# Mutating a minibinder against a MOSC domain-containing protein

Target, a MOSC domain-containing protein: MIVERIFISPERGADQVERQHIAVQDGMGILGDRNFGKHTQQGQNITLVEAEEIERFCALFSRSTDFSLTRRNLVTRGVRLNDLVNVEFSIGNVRLRGVELCEPCALLGNHLSSGSLTPAAVIKHWVHRGGLFADILGSGAIVRGSPIETDA

Starting minibinder, 90 residues: SAEERAIANAKFAGASKEAQEYMEDPDLEEQQPQLWLEIAKSILARSESTYANYGNYLKYRARRRLGNLIDVLKIFVKEQKERLKAAGLQ

Predicted structure:
Amino acid sequence: MIVERIFISPERGADQVERQHIAVQDGMGILGDRNFGKHTQQGQNITLVEAEEIERFCALFSRSTDFSLTRRNLVTRGVRLNDLVNVEFSIGNVRLRGVELCEPCALLGNHLSSGSLTPAAVIKHWVHRGGLFADILGSGAIVRGSPIETDA
Amino acid sequence: SAEERAIANAKFAGASKEAQEYMEDPDLEEQQPQLWLEIAKSILARSESTYANYGNYLKYRARRRLGNLIDVLKIFVKEQKERLKAAGLQ
């Protein structure tokens, strides 16, 4: 169970930018990400998605794999993120708590649609596959390859 | 209003459950596409009513999720109407 890829979006509407490492702050999110320090967000410090689900989507619809396409921050490998709702876990030395699933939205449906792949078909595919909203419980750094550890 | 918050949460939970079951039912969509559309329109109308009448009693995340659900259902209704119209032209 590892963090395989890391992405941020530095400003609203900006493209995702890949990082090899990020700094995170307790209760605030990722330094340099557009959502950092937004005090109106509940459980919105960081987002995660499974690399396996991105690969599955891209393969099913004959698209080149693009790990940034869901606009989540962390792309994970080897972990069932759906099992982490309301669970504390660690990424390296950083403690997190899973809050709720990132269910697909209208924006995701429109963003990932192309040709005969309609927004509704995208939304249906991503139900329960869209990843996890989490909170940062302790400040630190997350790097590409950081191990993910659960207490169970 | 603790009673109003309880009503709002129950309506949101019901809408979420119905929409989930709707989105995960490929047999109904394929075999009864007109019924599929009417169910989507019903969930949408009830979700819009809940948002308008009870949205202020929901916690921030639940209110946002209900708003997102409404937007998703609008997409489903639009596409199903277009699909049925195209099939009726044949």

The site centred on target residues C105, A106, P119, A120 and I123, a largely nonpolar patch bordered by Q42, E100, T118 and K124. The binder's helix 4 lay across it, with further contacts from helices 1 and 2. Structures and binding changes alike were computed by a prediction model, and none was measured. Each step was built on, and compared with, the best design so far, called the baseline.

## Step 1: Y60W and E79D

On helix 4, Y60 grazed target Q41, while E79 rested against target T118 and A120, hydrogen bonding to T118 and the A120 backbone. The prediction placed the pair about level with the baseline, and it was not kept. W60 brushed target Q41 and Q44, and D79 retained only the A120 packing. A shorter acid seemed tolerable in this pairing, even without the hydrogen bonds.

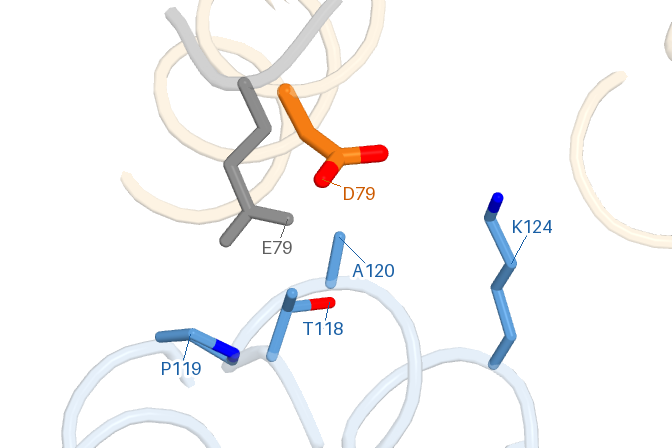
E79D, with the old side chain gray, the new one orange, and target T118, P119, A120 and K124 blue. Dashes in these pictures mark polar contacts in a single prediction; the text follows the consensus of the predictions, so the two can differ.

## Step 2: A19Y and F76H

A19 on helix 1 had no lasting target contact, whereas F76 on helix 4 lay against target A120, I123 and K124. With both swapped, the design ended up a weaker predicted binder and was set aside. No reliable pose emerged. The smaller, more polar histidine may have suited that patch poorly, but its effect was not isolated.

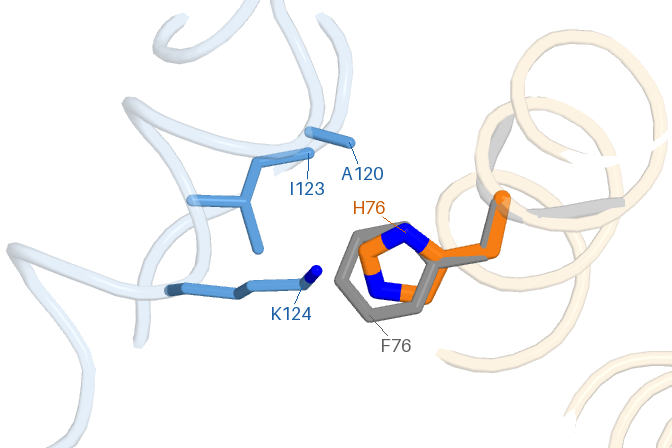
F76H laid onto the baseline pose, beside target A120, I123 and K124.

## Step 3: R61E and E79L

R61 on helix 4 leaned on target Q42, and E79 hydrogen bonded to target T118 and A120. The pair sharply lowered predicted affinity and was dropped. The binder could not be placed with confidence, and either the charge reversal or the lost acid could have been responsible.

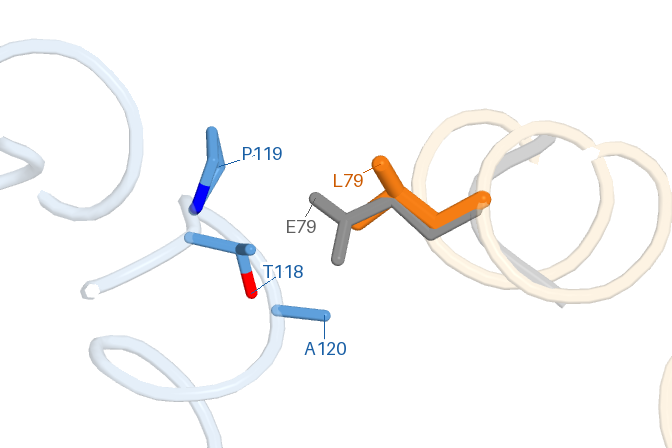
E79L laid onto the baseline pose, beside target T118, P119 and A120.

## Step 4: R61E

This mutation changed only the arginine lying against target Q42. Introducing it left predicted binding essentially intact, and the baseline stayed. E61 just reached target G43, and binder N68 lost its hydrogen bonds to the backbone of target P104 and A106. These contacts appeared dispensable, which pointed to E79L as the likelier problem in step 3.

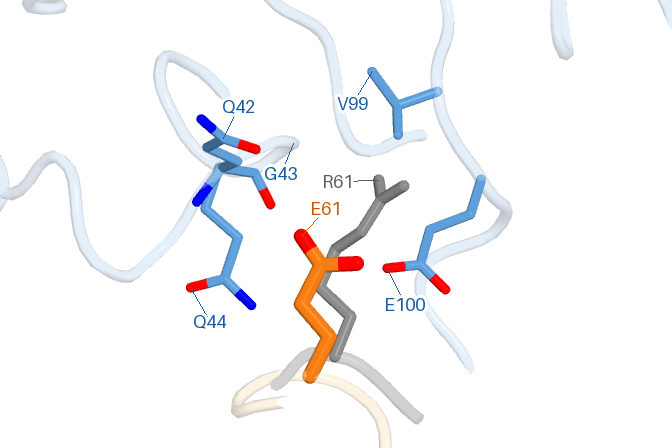
R61E with target Q42, G43, Q44, V99 and E100.

## Step 5: L69R

L69 on helix 4 made no consistent contact with the target. Arginine rendered the design a stronger binder in the model, and L69R entered the baseline. R69 had no consistent partner either, so the contacts did not explain the gain.

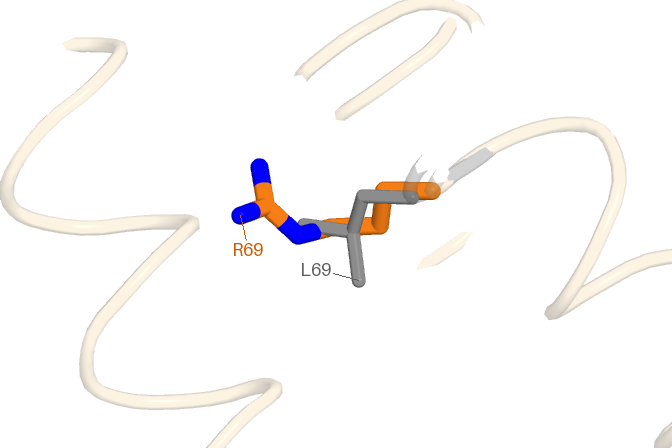
L69R, with no target residue near enough to be drawn.

## Step 6: N68Y and V72L

In this baseline, N68 on helix 4 only skimmed target C105, and V72, one turn along, nestled against target C105, A106 and I123. The short version: much worse predicted binding, and neither mutation was kept. There was no dependable pose to inspect. Both side chains grew, so either may have crowded the helix off the target.

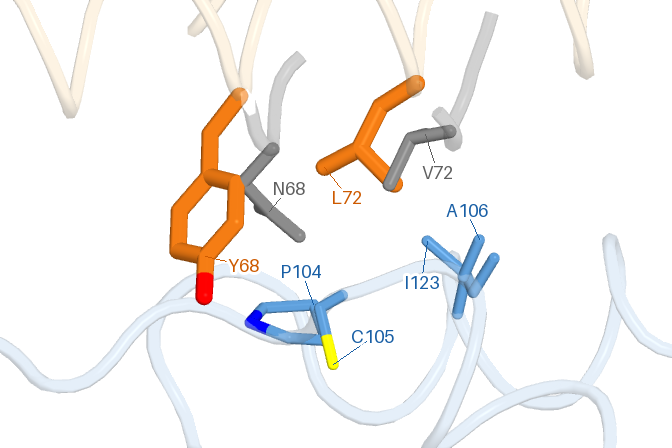
N68Y and V72L with target P104, C105, A106 and I123.

## Step 7: R65K

R65 on helix 4 formed a salt bridge with target E100. The prediction put the lysine variant above the baseline, so R65K was carried forward with L69R. K65 made the same salt bridge. Its more compact charged group may have fitted better, though the contacts showed no difference.

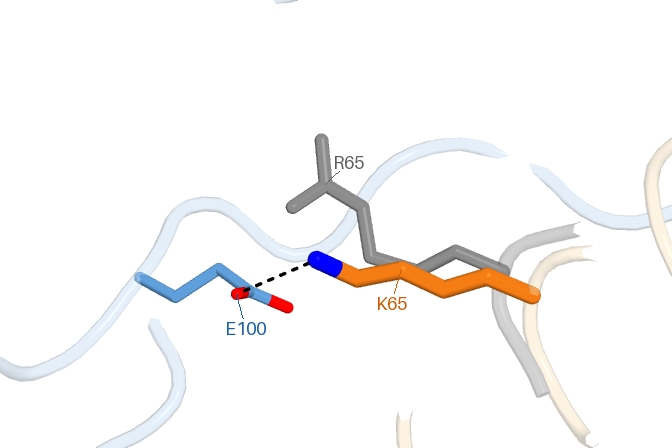
R65K with target E100.

## Step 8: E29Q

E29 on helix 2 was salt bridged to target K124. With glutamine swapped in, the design came out a weaker predicted binder, and E29 stayed. Q29 hydrogen bonded to K124, and a close approach between that lysine and the like-charged binder R83 disappeared. Neither apparently made up for the lost charge pair. Because glutamine is nearly the same shape as glutamate, the charge was probably what mattered.

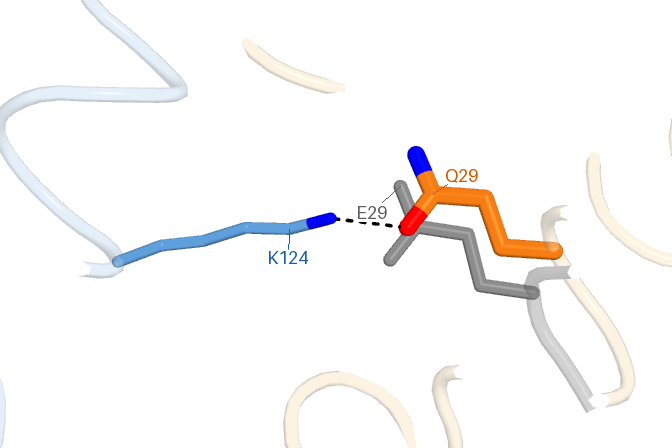
E29Q with target K124.

## Step 9: R64Y and K65G

On helix 4, R64 had no regular target partner, while K65 paired with target E100. Relative to the baseline, the mutations greatly lowered computed affinity and were discarded. The pose was uncertain. Glycine cannot form the salt bridge and tends to destabilize helices, making it a plausible cause, although R64Y may have contributed.

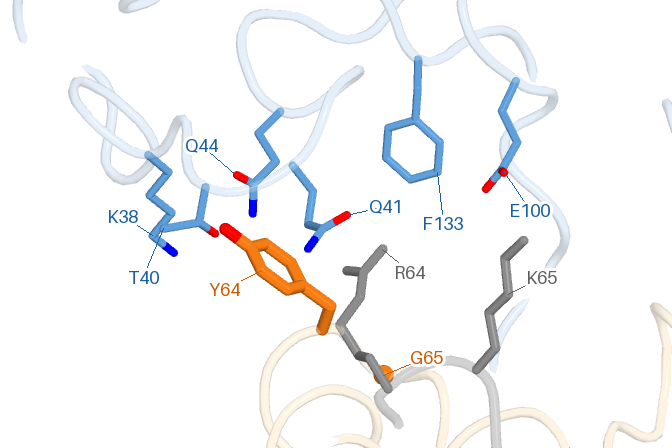
R64Y and K65G laid onto the baseline pose, with target K38, T40, Q41, Q44, E100 and F133.

## Step 10: I75L and F76W

I75 on helix 4 sat against target A106, P119 and A120, and its neighbour F76 covered target A120, I123 and K124. Introducing the pair cut predicted binding steeply, leaving the baseline unchanged. The model settled on no convincing pose. Both replacements were still hydrophobic, suggesting that shape or size mattered at one or both positions.

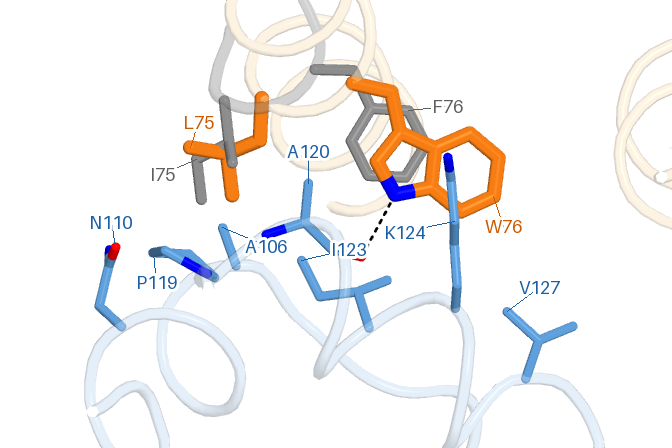
I75L and F76W with target A106, N110, P119, A120, I123, K124 and V127.

## Step 11: F76M and E79L

F76 and E79 both touched target A120, with the ring also reaching target I123 and K124 and the acid reaching T118. The mutations rendered the design a far weaker binder in the model and were not retained. No trustworthy pose resulted. The outcome echoed step 3, which shared E79L, but the methionine's part could not be separated here.

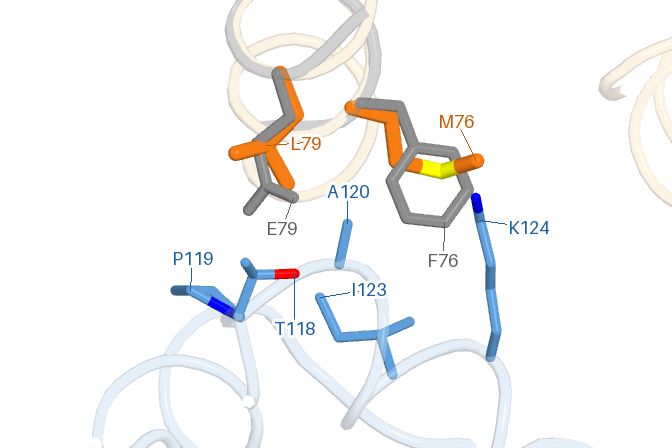
F76M and E79L laid onto the baseline pose, with target T118, P119, A120, I123 and K124.

## Step 12: E29N and I75M

E29 paired with target K124, and I75 contacted target A106, P119 and A120. In short, binding was expected to be much worse, and the baseline stood. The binder's position was unresolved. Asparagine removed the charge, as glutamine had in step 8, and flexible methionine may have fitted less snugly than branched isoleucine.

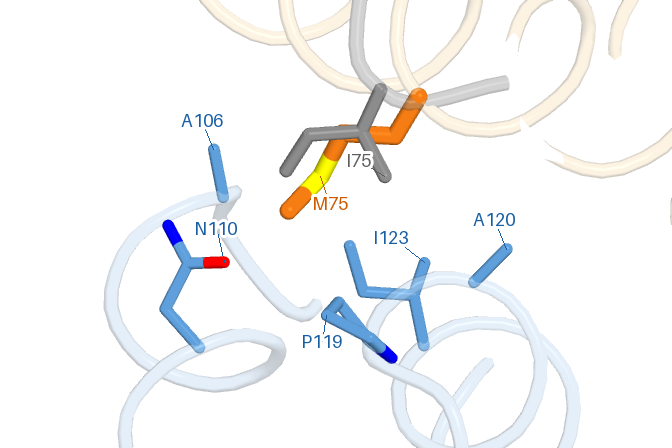
I75M with target A106, N110, P119, A120 and I123.

## Step 13: A19Y and E24T

Neither A19 on helix 1 nor E24 in the following loop held a steady target contact. The prediction placed this pair far above the baseline, and both joined L69R and R65K. Y19 lightly touched target E103, and T24 packed against target V127. Elsewhere, binder E29 and W36 gained packing against target K124, and R69 formed a salt bridge with target E103.

Threonine's methyl group plausibly suited the valine better than an acid did, and the wider changes suggested that the binder had settled more closely. Neither mutation could take sole credit. Still, the presence of A19Y here made F76H the likelier liability in step 2.

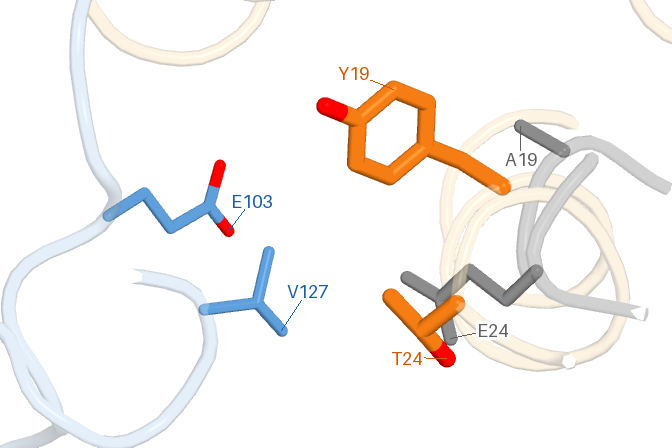
A19Y and E24T with target E103 and V127.

## Step 14: E79L

E79 still packed against target T118 and A120 and hydrogen bonded to both. With leucine alone swapped in, the design ended up a much weaker predicted binder, so E79 stayed. No reliable pose remained, as in steps 3 and 11. Target A120 lay near the start of a helix, where exposed backbone NH groups tend to favor negative charge. That could explain why aspartate was tolerated and leucine was not.

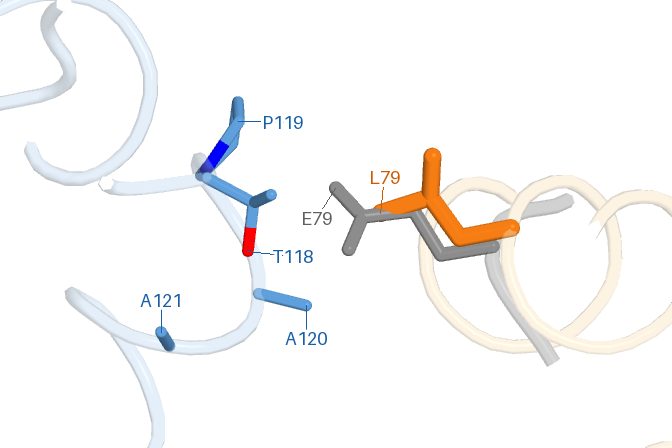
E79L with target T118, P119, A120 and A121.

## Step 15: Y60F and F76M

Y60 now rested on target H39, and F76 remained against target A120, I123 and K124. The pair lowered predicted affinity relative to the baseline and was not adopted. F60 had no stable contact, M76 kept only I123, and binder W36 lost its packing against K124. Thinner packing probably explained the decline, though the two mutations' shares were unknown.

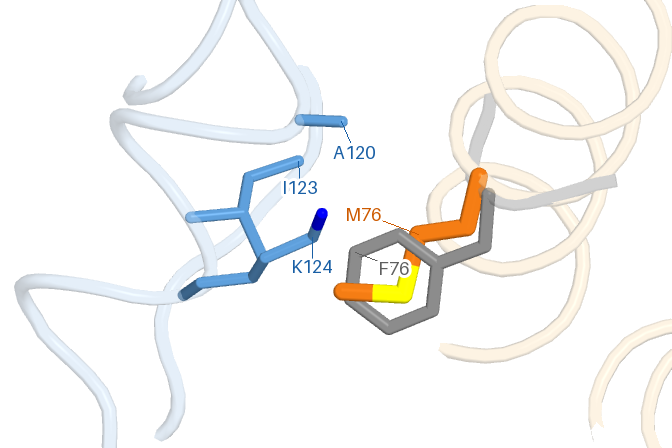
F76M with target A120, I123 and K124.

## The best design: A19Y, E24T, R65K and L69R

The step 13 variant ranked highest, with predicted binding far better than the start.

Final sequence: SAEERAIANAKFAGASKEYQEYMTDPDLEEQQPQLWLEIAKSILARSESTYANYGNYLKYRARRKLGNRIDVLKIFVKEQKERLKAAGLQ

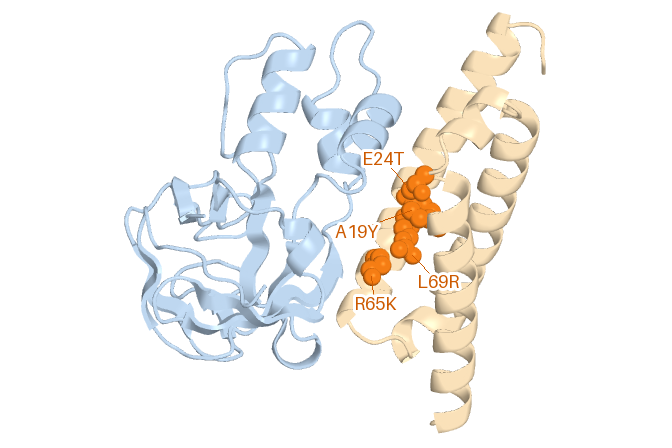
The final complex, with the target pale blue, the binder pale orange, and side chains that differ from the start as orange spheres.

## What the target wanted

The predictions favored a closely fitted hydrophobic face on binder helix 4, with V72, I75 and F76 covering target C105, A106, P119, A120 and I123. Every variant that altered this trio fared worse, even with conservative replacements, although each carried two mutations.

Around that core, they favored an acid at binder position 79 beside target T118 and A120, and another at 29 facing target K124. Lysine was preferred to arginine at 65, opposite target E100, and arginine to leucine at 69, which reached target E103 in the best design. Y19 and T24 were favored as a pair, near target E103 and V127. Binder W36, Y60 and R61 added contacts at the rim, though 60 and 61 had tolerated substitution in the starting design.

The clearest things to avoid were leucine at binder position 79 and loss of the charge at 29. With less certainty, the predictions also argued against glycine at 65, extra bulk at 68 and 72, and reshaping I75 or F76.